# Minibinder design against the FAD-binding domain of azaL

The starting design was a 64-residue minibinder that laid a helix and an adjoining sheet against the FAD-binding PCMH-type domain of azaL, an FAD-linked oxidoreductase from Aspergillus niger. All structures and outcomes here were computed, and none was checked by experiment.

Target sequence: TTYDAPTYIGAIKPATVKDIQNIVTLAASNKIPFLATAGGHGATITYVNCTNGIEIDISNFNTVSIDASNNTMTVGGAVRFEDIIPPLYEAGKELPTGTAPCVGLVGATIGGGIGNLQGLHGLILDSLLSVELVTPSGDVLTVSTSENADLFWAIRGAGANFGIITSATYKIYNA

Starting design: SPYQVIFIIEFASKEERREFIEEFRKRQDRFKKALGLEGFNVILEPVIEDGIPYLVITFEEKEN

This is the structural model for those sequences.
Amino acid sequence: TTYDAPTYIGAIKPATVKDIQNIVTLAASNKIPFLATAGGHGATITYVNCTNGIEIDISNFNTVSIDASNNTMTVGGAVRFEDIIPPLYEAGKELPTGTAPCVGLVGATIGGGIGNLQGLHGLILDSLLSVELVTPSGDVLTVSTSENADLFWAIRGAGANFGIITSATYKIYNA
Amino acid sequence: SPYQVIFIIEFASKEERREFIEEFRKRQDRFKKALGLEGFNVILEPVIEDGIPYLVITFEEKEN
């Protein structure tokens, strides 16, 4: 059979990474399950044994920041494809993408097991440099080929984020 | 009952899931350390739901 659907005693929409750390730490201390969402699309999801859990809505993590001189783009974990198009255009840069505007960028990047996105997954994944992750213990990690590389392998290989991805940094290209 | 942290991963195929399990087992202690879950047992449960392969990964706090 299947897991029962999560039930929630409340929902929280954190404004900062520190807010997320505080929520996760408090939940762990009180043995309260939680699930992170990004408004229902492309979400980083941490599933805990979820009778009477807390929903953590990361939709405030929606910024796009381009470093044109270093050819990188850093996005919040809830950023969608439509969010990156204007800043990339204005900077004369591009990312090799091409899917529906409302789809989450990070989710599409790491969404192993989503068959209709496999081609896009490979193209975007080649550009992913790093993510920032809040662990179940409340630590903030940078995850890349050079730092926490085992977690990066899991993210790249299976979409297994093992926490809450608050931001991701991509290599971008001259248009 | 013991505290659990549970992750559910969807795979495109049973083969991809099998390969992930093999590699995860090799890295398991490093995962636990990075995630702050060193005092936890790891339980891997492959599941098929509506024809879709999933892996349920449970980190379960060790009993005294």

The binder's first strand ran from target Y3 and T46–V48 to target A158 and A160. Its helix covered a largely hydrophobic patch formed by target P136, L151, W153, A154 and F162, while binder R27 and R30 made salt bridges with target D150. Each candidate was made from the best design so far, called the parent.

## The helix face and neighbouring strands

Predicted binding by the F20->L, L37->I candidate trailed far behind that of the parent. On the binder's helix, F20 had rested against target W153, A154, A158 and A160, while loop residue L37 only grazed target P136. The candidate could not be placed reliably. Leucine may have been too small to replace the ring, although the loop substitution could also have contributed.

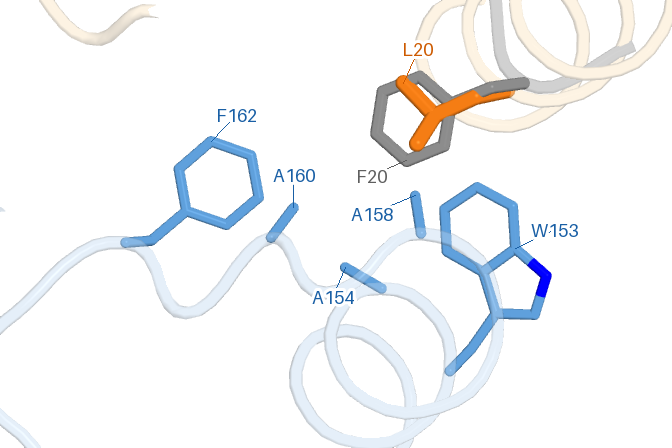
F20->L, laid onto the parent's pose, with the old side chain in gray, the new one in orange and target W153, A154, A158, A160 and F162 in blue. Each close-up shows one of several predicted models, with close polar atoms joined by dashes; the text follows the consensus of the predictions, so the two can differ.

R27->I was expected to weaken binding greatly. Isoleucine still lay against target D150 and W153, as the helix arginine had, but could not form the salt bridge with D150. This suggested that packing alone was not enough here.

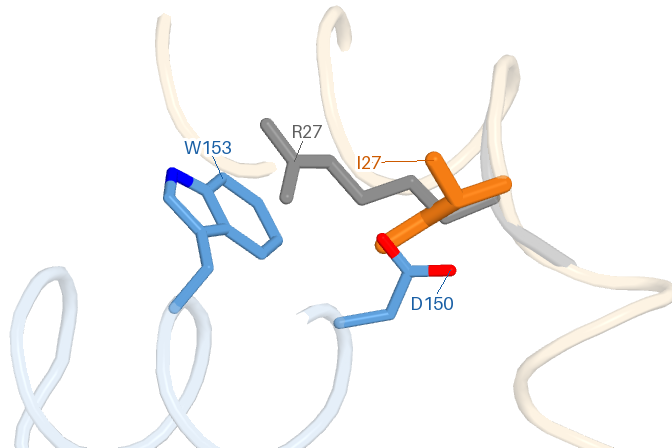
R27->I beside target D150 and W153.

In terms of predicted binding, R27->D with E49->K made the binder far inferior to the parent. No dependable pose emerged. Aspartate would have put a negative charge beside target D150, plausibly turning attraction into repulsion. The part played by binder E49, a second-strand residue that had touched target T2, could not be separated.

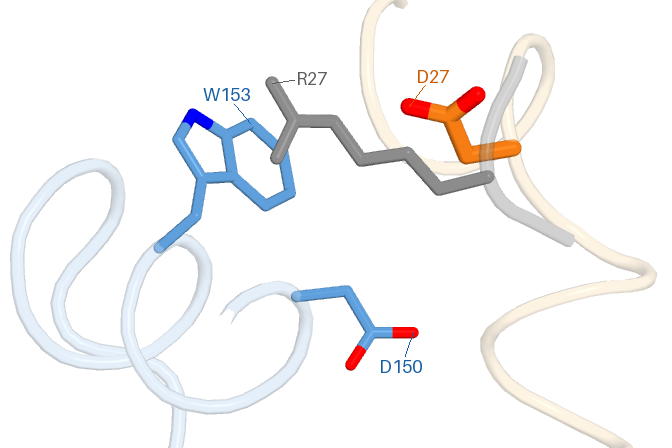
R27->D beside target D150 and W153.

The binder carrying F11->L and E23->D underperformed the parent in modelled binding. Its first-strand L11 still met target A158, and its helix D23 still met target W153. Elsewhere, binder I8 lost target Y3 and binder E49 lost target T2. The smaller side chains may have shifted how the sheet sat, but neither was tested alone.

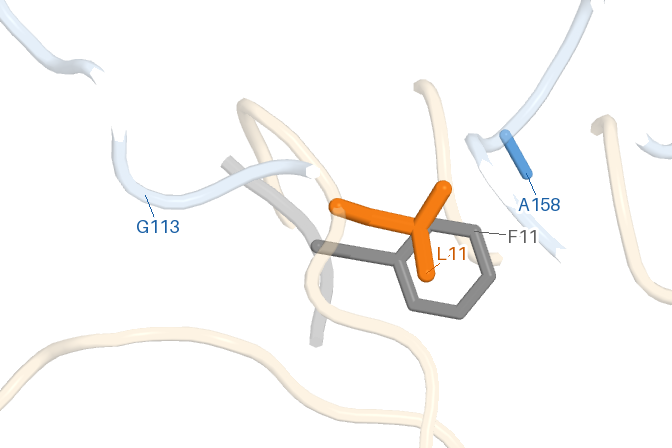
F11->L with target G113 and A158.

Computed binding by the F7->S, A34->R candidate fell short of the parent's. Binder F7 had reached from the first strand to target T46, P136 and F162, whereas serine kept only F162. On the helix, R34 traded alanine's packing against target L151 for a hydrogen bond to target N148, and binder F31 lost target F162. The new bond apparently did not repay the lost packing.

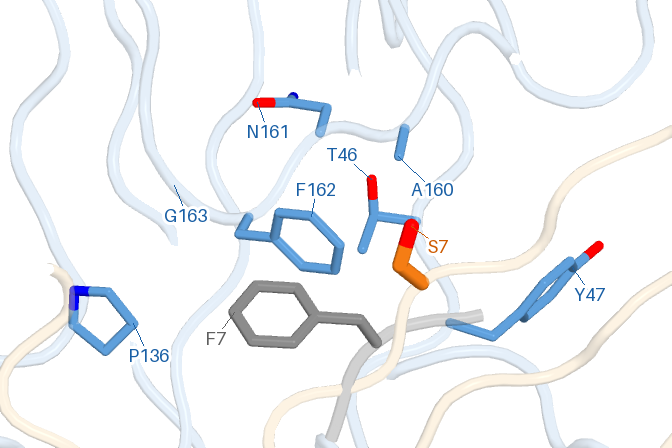
F7->S among target T46, Y47, P136, A160 and F162.

R30->K was predicted to weaken binding. Lysine kept the salt bridge from the helix to target D150 but lacked arginine's packing against it. Binder I8 gained target V48, while binder E49 and V56 lost target T2 and Y3, respectively. Arginine's broad, flat end group seemed to offer something beyond its charge.

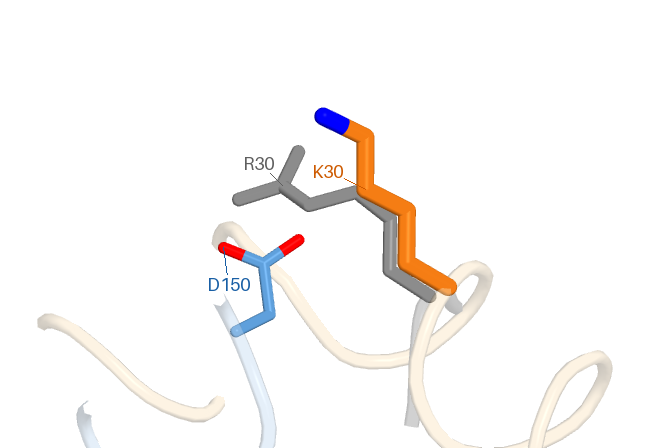
R30->K beside target D150.

For binding the target, R27->V was computed to leave the design far inferior to the parent. The short valine made no salt bridge and scarcely reached target D150 and W153. Binder I8 and E49 also lost target Y3 and T2. As with isoleucine, the missing charge was a likely cause, and both branched side chains are also less suited to helices than arginine.

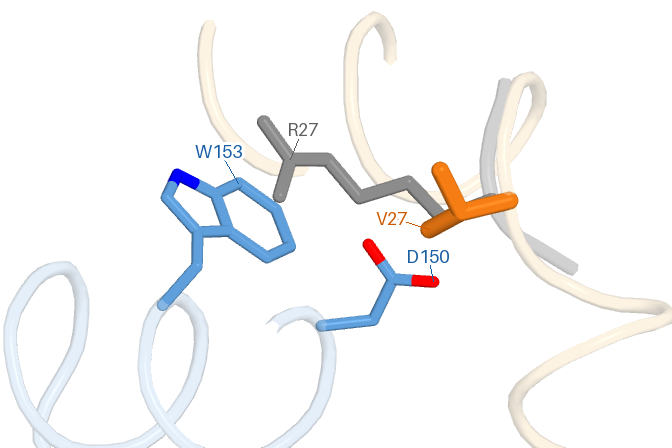
R27->V beside target D150 and W153.

The candidate carrying R27->N and L35->F greatly underperformed the parent in predicted binding, and its placement was uncertain. Neutral asparagine could not preserve the salt bridge to target D150. Binder L35, on the helix, had nestled among target T135, P136, L151 and F162, where a ring may have been too bulky. Given the earlier results, however, losing R27 could have been enough.

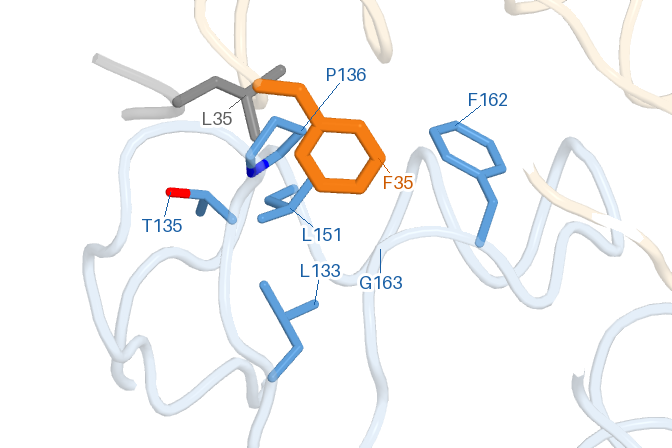
L35->F among target L133, T135, P136, L151 and F162.

## The sheet and the surface around target P136

Modelled binding by the E49->Q candidate resembled that of the parent, and the substitution was not kept. The second-strand glutamate had leaned on target T2, whereas glutamine only brushed target T44 and I45. Neither the charge nor the original contact appeared to matter much.

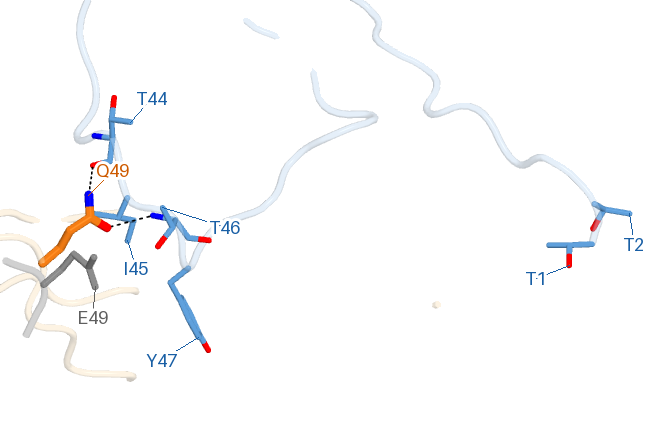
E49->Q near target T1, T2 and T44–Y47.

E23->L with L35->Q was expected to weaken binding sharply. On the helix, E23 had touched target W153, and L35 had combined its hydrophobic packing with a backbone hydrogen bond to target S137. The candidate had no trustworthy pose. Burying a polar amide near target L151 and F162 was a plausible cost, though the two substitutions were not separated.

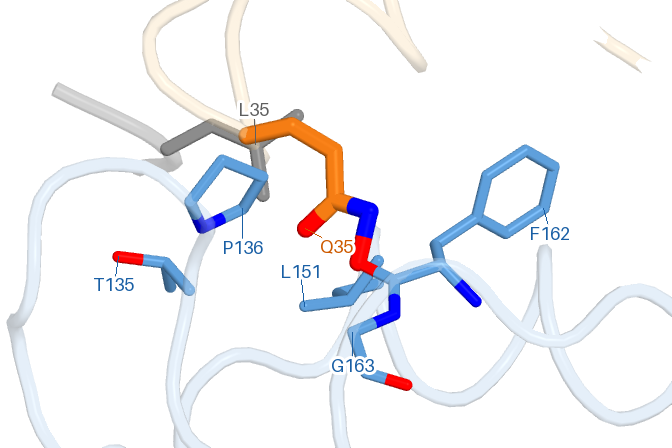
L35->Q among target T135, P136, L151 and F162.

In terms of predicted binding, V5->R made the binder superior to the parent. The first-strand valine had sat against target P136, whereas arginine lay along target F34 and hydrogen-bonded to its backbone. Binder Y3 gained a hydrogen bond to the backbone of target I32, binder F7 reached target V48, and binder I8 formed a backbone-to-backbone hydrogen bond with target Y47. Binder F31 lost target F162, but a better-anchored strand apparently outweighed that. This candidate became the parent.

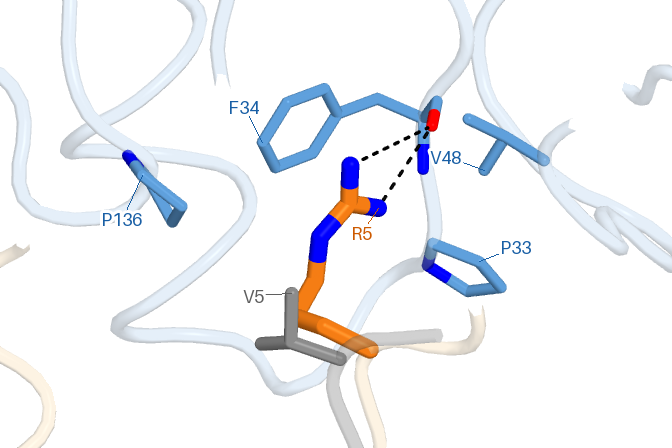
V5->R with target P33, F34, V48 and P136.

The binder carrying F59->Y underperformed this new parent in computed binding. The third-strand phenylalanine had packed against target F162, which tyrosine hardly reached. Binder F24 also lost F162, binder Y3 lost its packing against target I32, and binder I8 lost its backbone bond to target Y47, although binder E10 gained target G113. The added hydroxyl may have suited these nonpolar surroundings poorly.

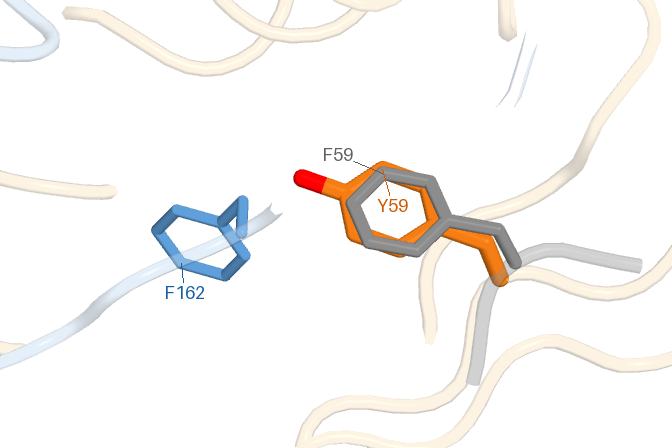
F59->Y beside target F162.

## The loops, helix and first strand

Predicted binding by the G36->A, V56->A candidate trailed that of the parent. Loop residue G36 had skimmed target S137, and alanine skimmed both S137 and D139. Third-strand V56 had grazed target T2, while its replacement had no lasting contact. Binder F31 regained target F162, but binder Y3 and R5 lost their hydrogen bonds to target I32 and F34. The faint contacts at the substituted sites did not explain this.

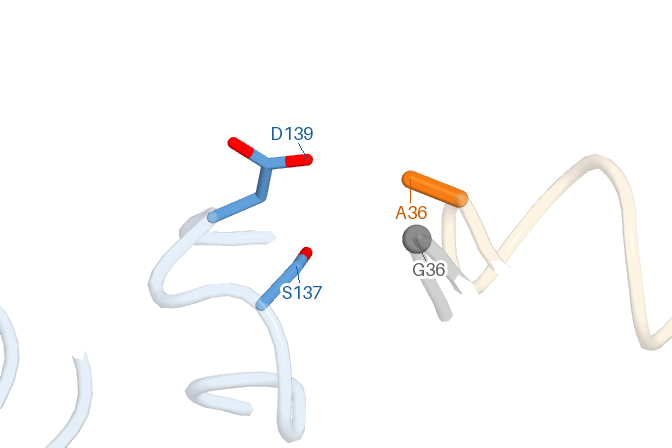
G36->A near target S137 and D139.

F20->M with V47->I was expected to weaken binding severely, and no reliable pose was found. Helix residue F20 had covered target W153, A158 and A160, while second-strand V47 had no persistent target contact. Like the earlier leucine, flexible methionine may have been a poor stand-in for a flat ring, although an effect of I47 on the binder's fold remained possible.

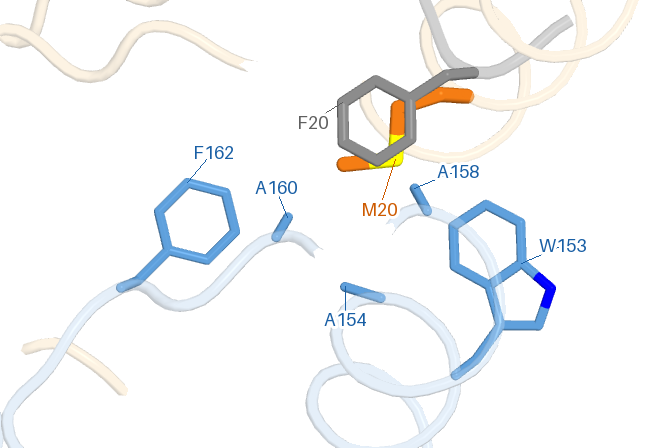
F20->M among target W153, A154, A158, A160 and F162.

In modelled binding, I6->K with E23->K left the binder on par with the parent, and neither was kept. First-strand K6 preserved isoleucine's packing and backbone hydrogen bond with target N49, and helix K23 still met target W153. Binder I8 and F31 gained target T2 and F162, while binder R30 lost its packing against target D150. The contacts at the substituted sites seemed to depend little on charge.

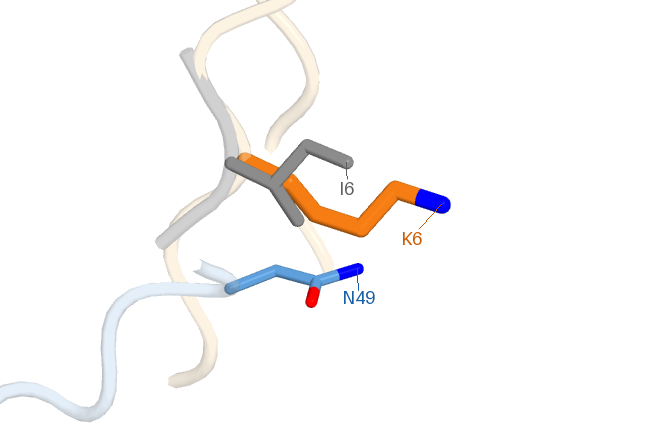
I6->K beside target N49.

The candidate carrying F31->I and A34->L outperformed the parent in predicted binding. On the helix, I31 kept target D150 and L151, gave up W153 and A154, and reached F162. Binder L34 kept target L151 and added N148. Binder F24 now met target W153, while binder F20 lost target A160. Shrinking one side chain and enlarging another a turn away may have improved the fit, but neither could be credited alone. Both were carried forward.

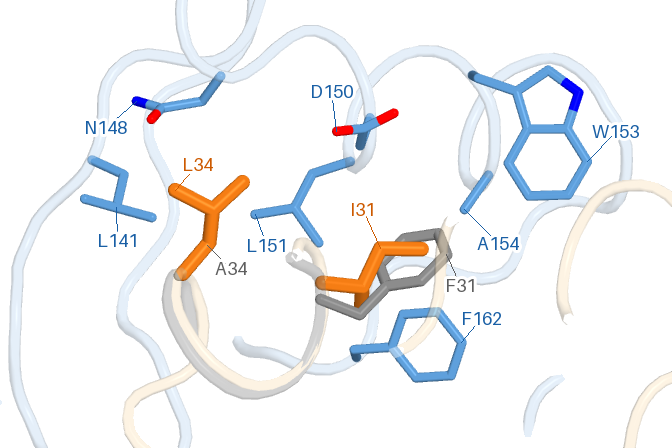
F31->I and A34->L with target N148, D150, L151, W153, A154 and F162.

Computed binding by the A12->E candidate resembled that of the parent, so the substitution was not retained. The loop alanine had made no stable target contact, while glutamate reached target Q118. This peripheral contact apparently added little.

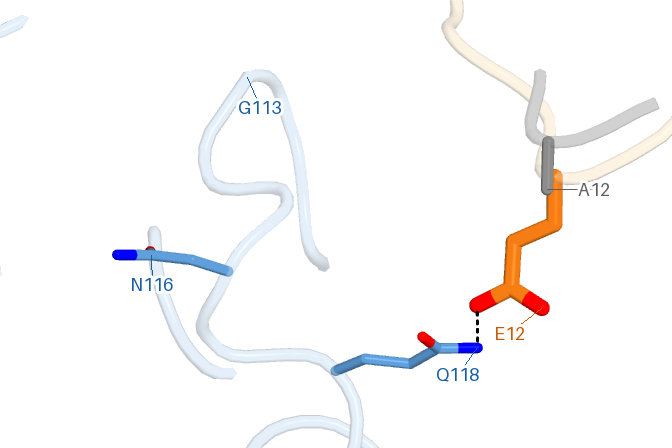
A12->E near target G113, N116 and Q118.

## The whole interface

The best design carried V5->R, F31->I and A34->L. It was predicted to bind far better than the starting design, with a confidently modelled interface.

Final design: SPYQRIFIIEFASKEERREFIEEFRKRQDRIKKLLGLEGFNVILEPVIEDGIPYLVITFEEKEN

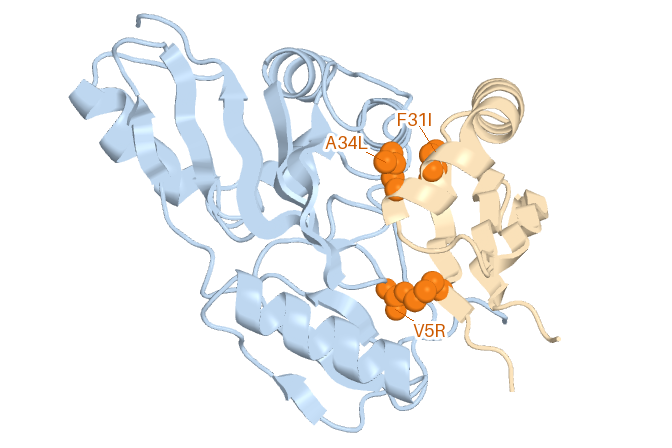
The final complex, with the target in pale blue, the binder in pale orange and the side chains that differ from the start as orange spheres.

The predictions favored a helix that paired target D150 with arginines at binder positions 27 and 30 and covered target L151, W153 and F162 with nonpolar side chains: aromatic F20 and F24, and aliphatic I31, L34 and L35. On the binder's sheet, they favored phenylalanines at 7, 11 and 59, and an arginine at 5 to bond with the backbone of target F34. Binder positions 6, 12, 23 and 49 each tolerated a change of charge.

The clearest thing to avoid was replacing binder R27, since every candidate lacking it was predicted to bind far worse. Lysine at 30 and tyrosine at 59 were also disfavored. Removing the rings at 7, 11 or 20, or putting a polar or bulkier residue at 35, looked costly too, although that evidence came only from paired substitutions.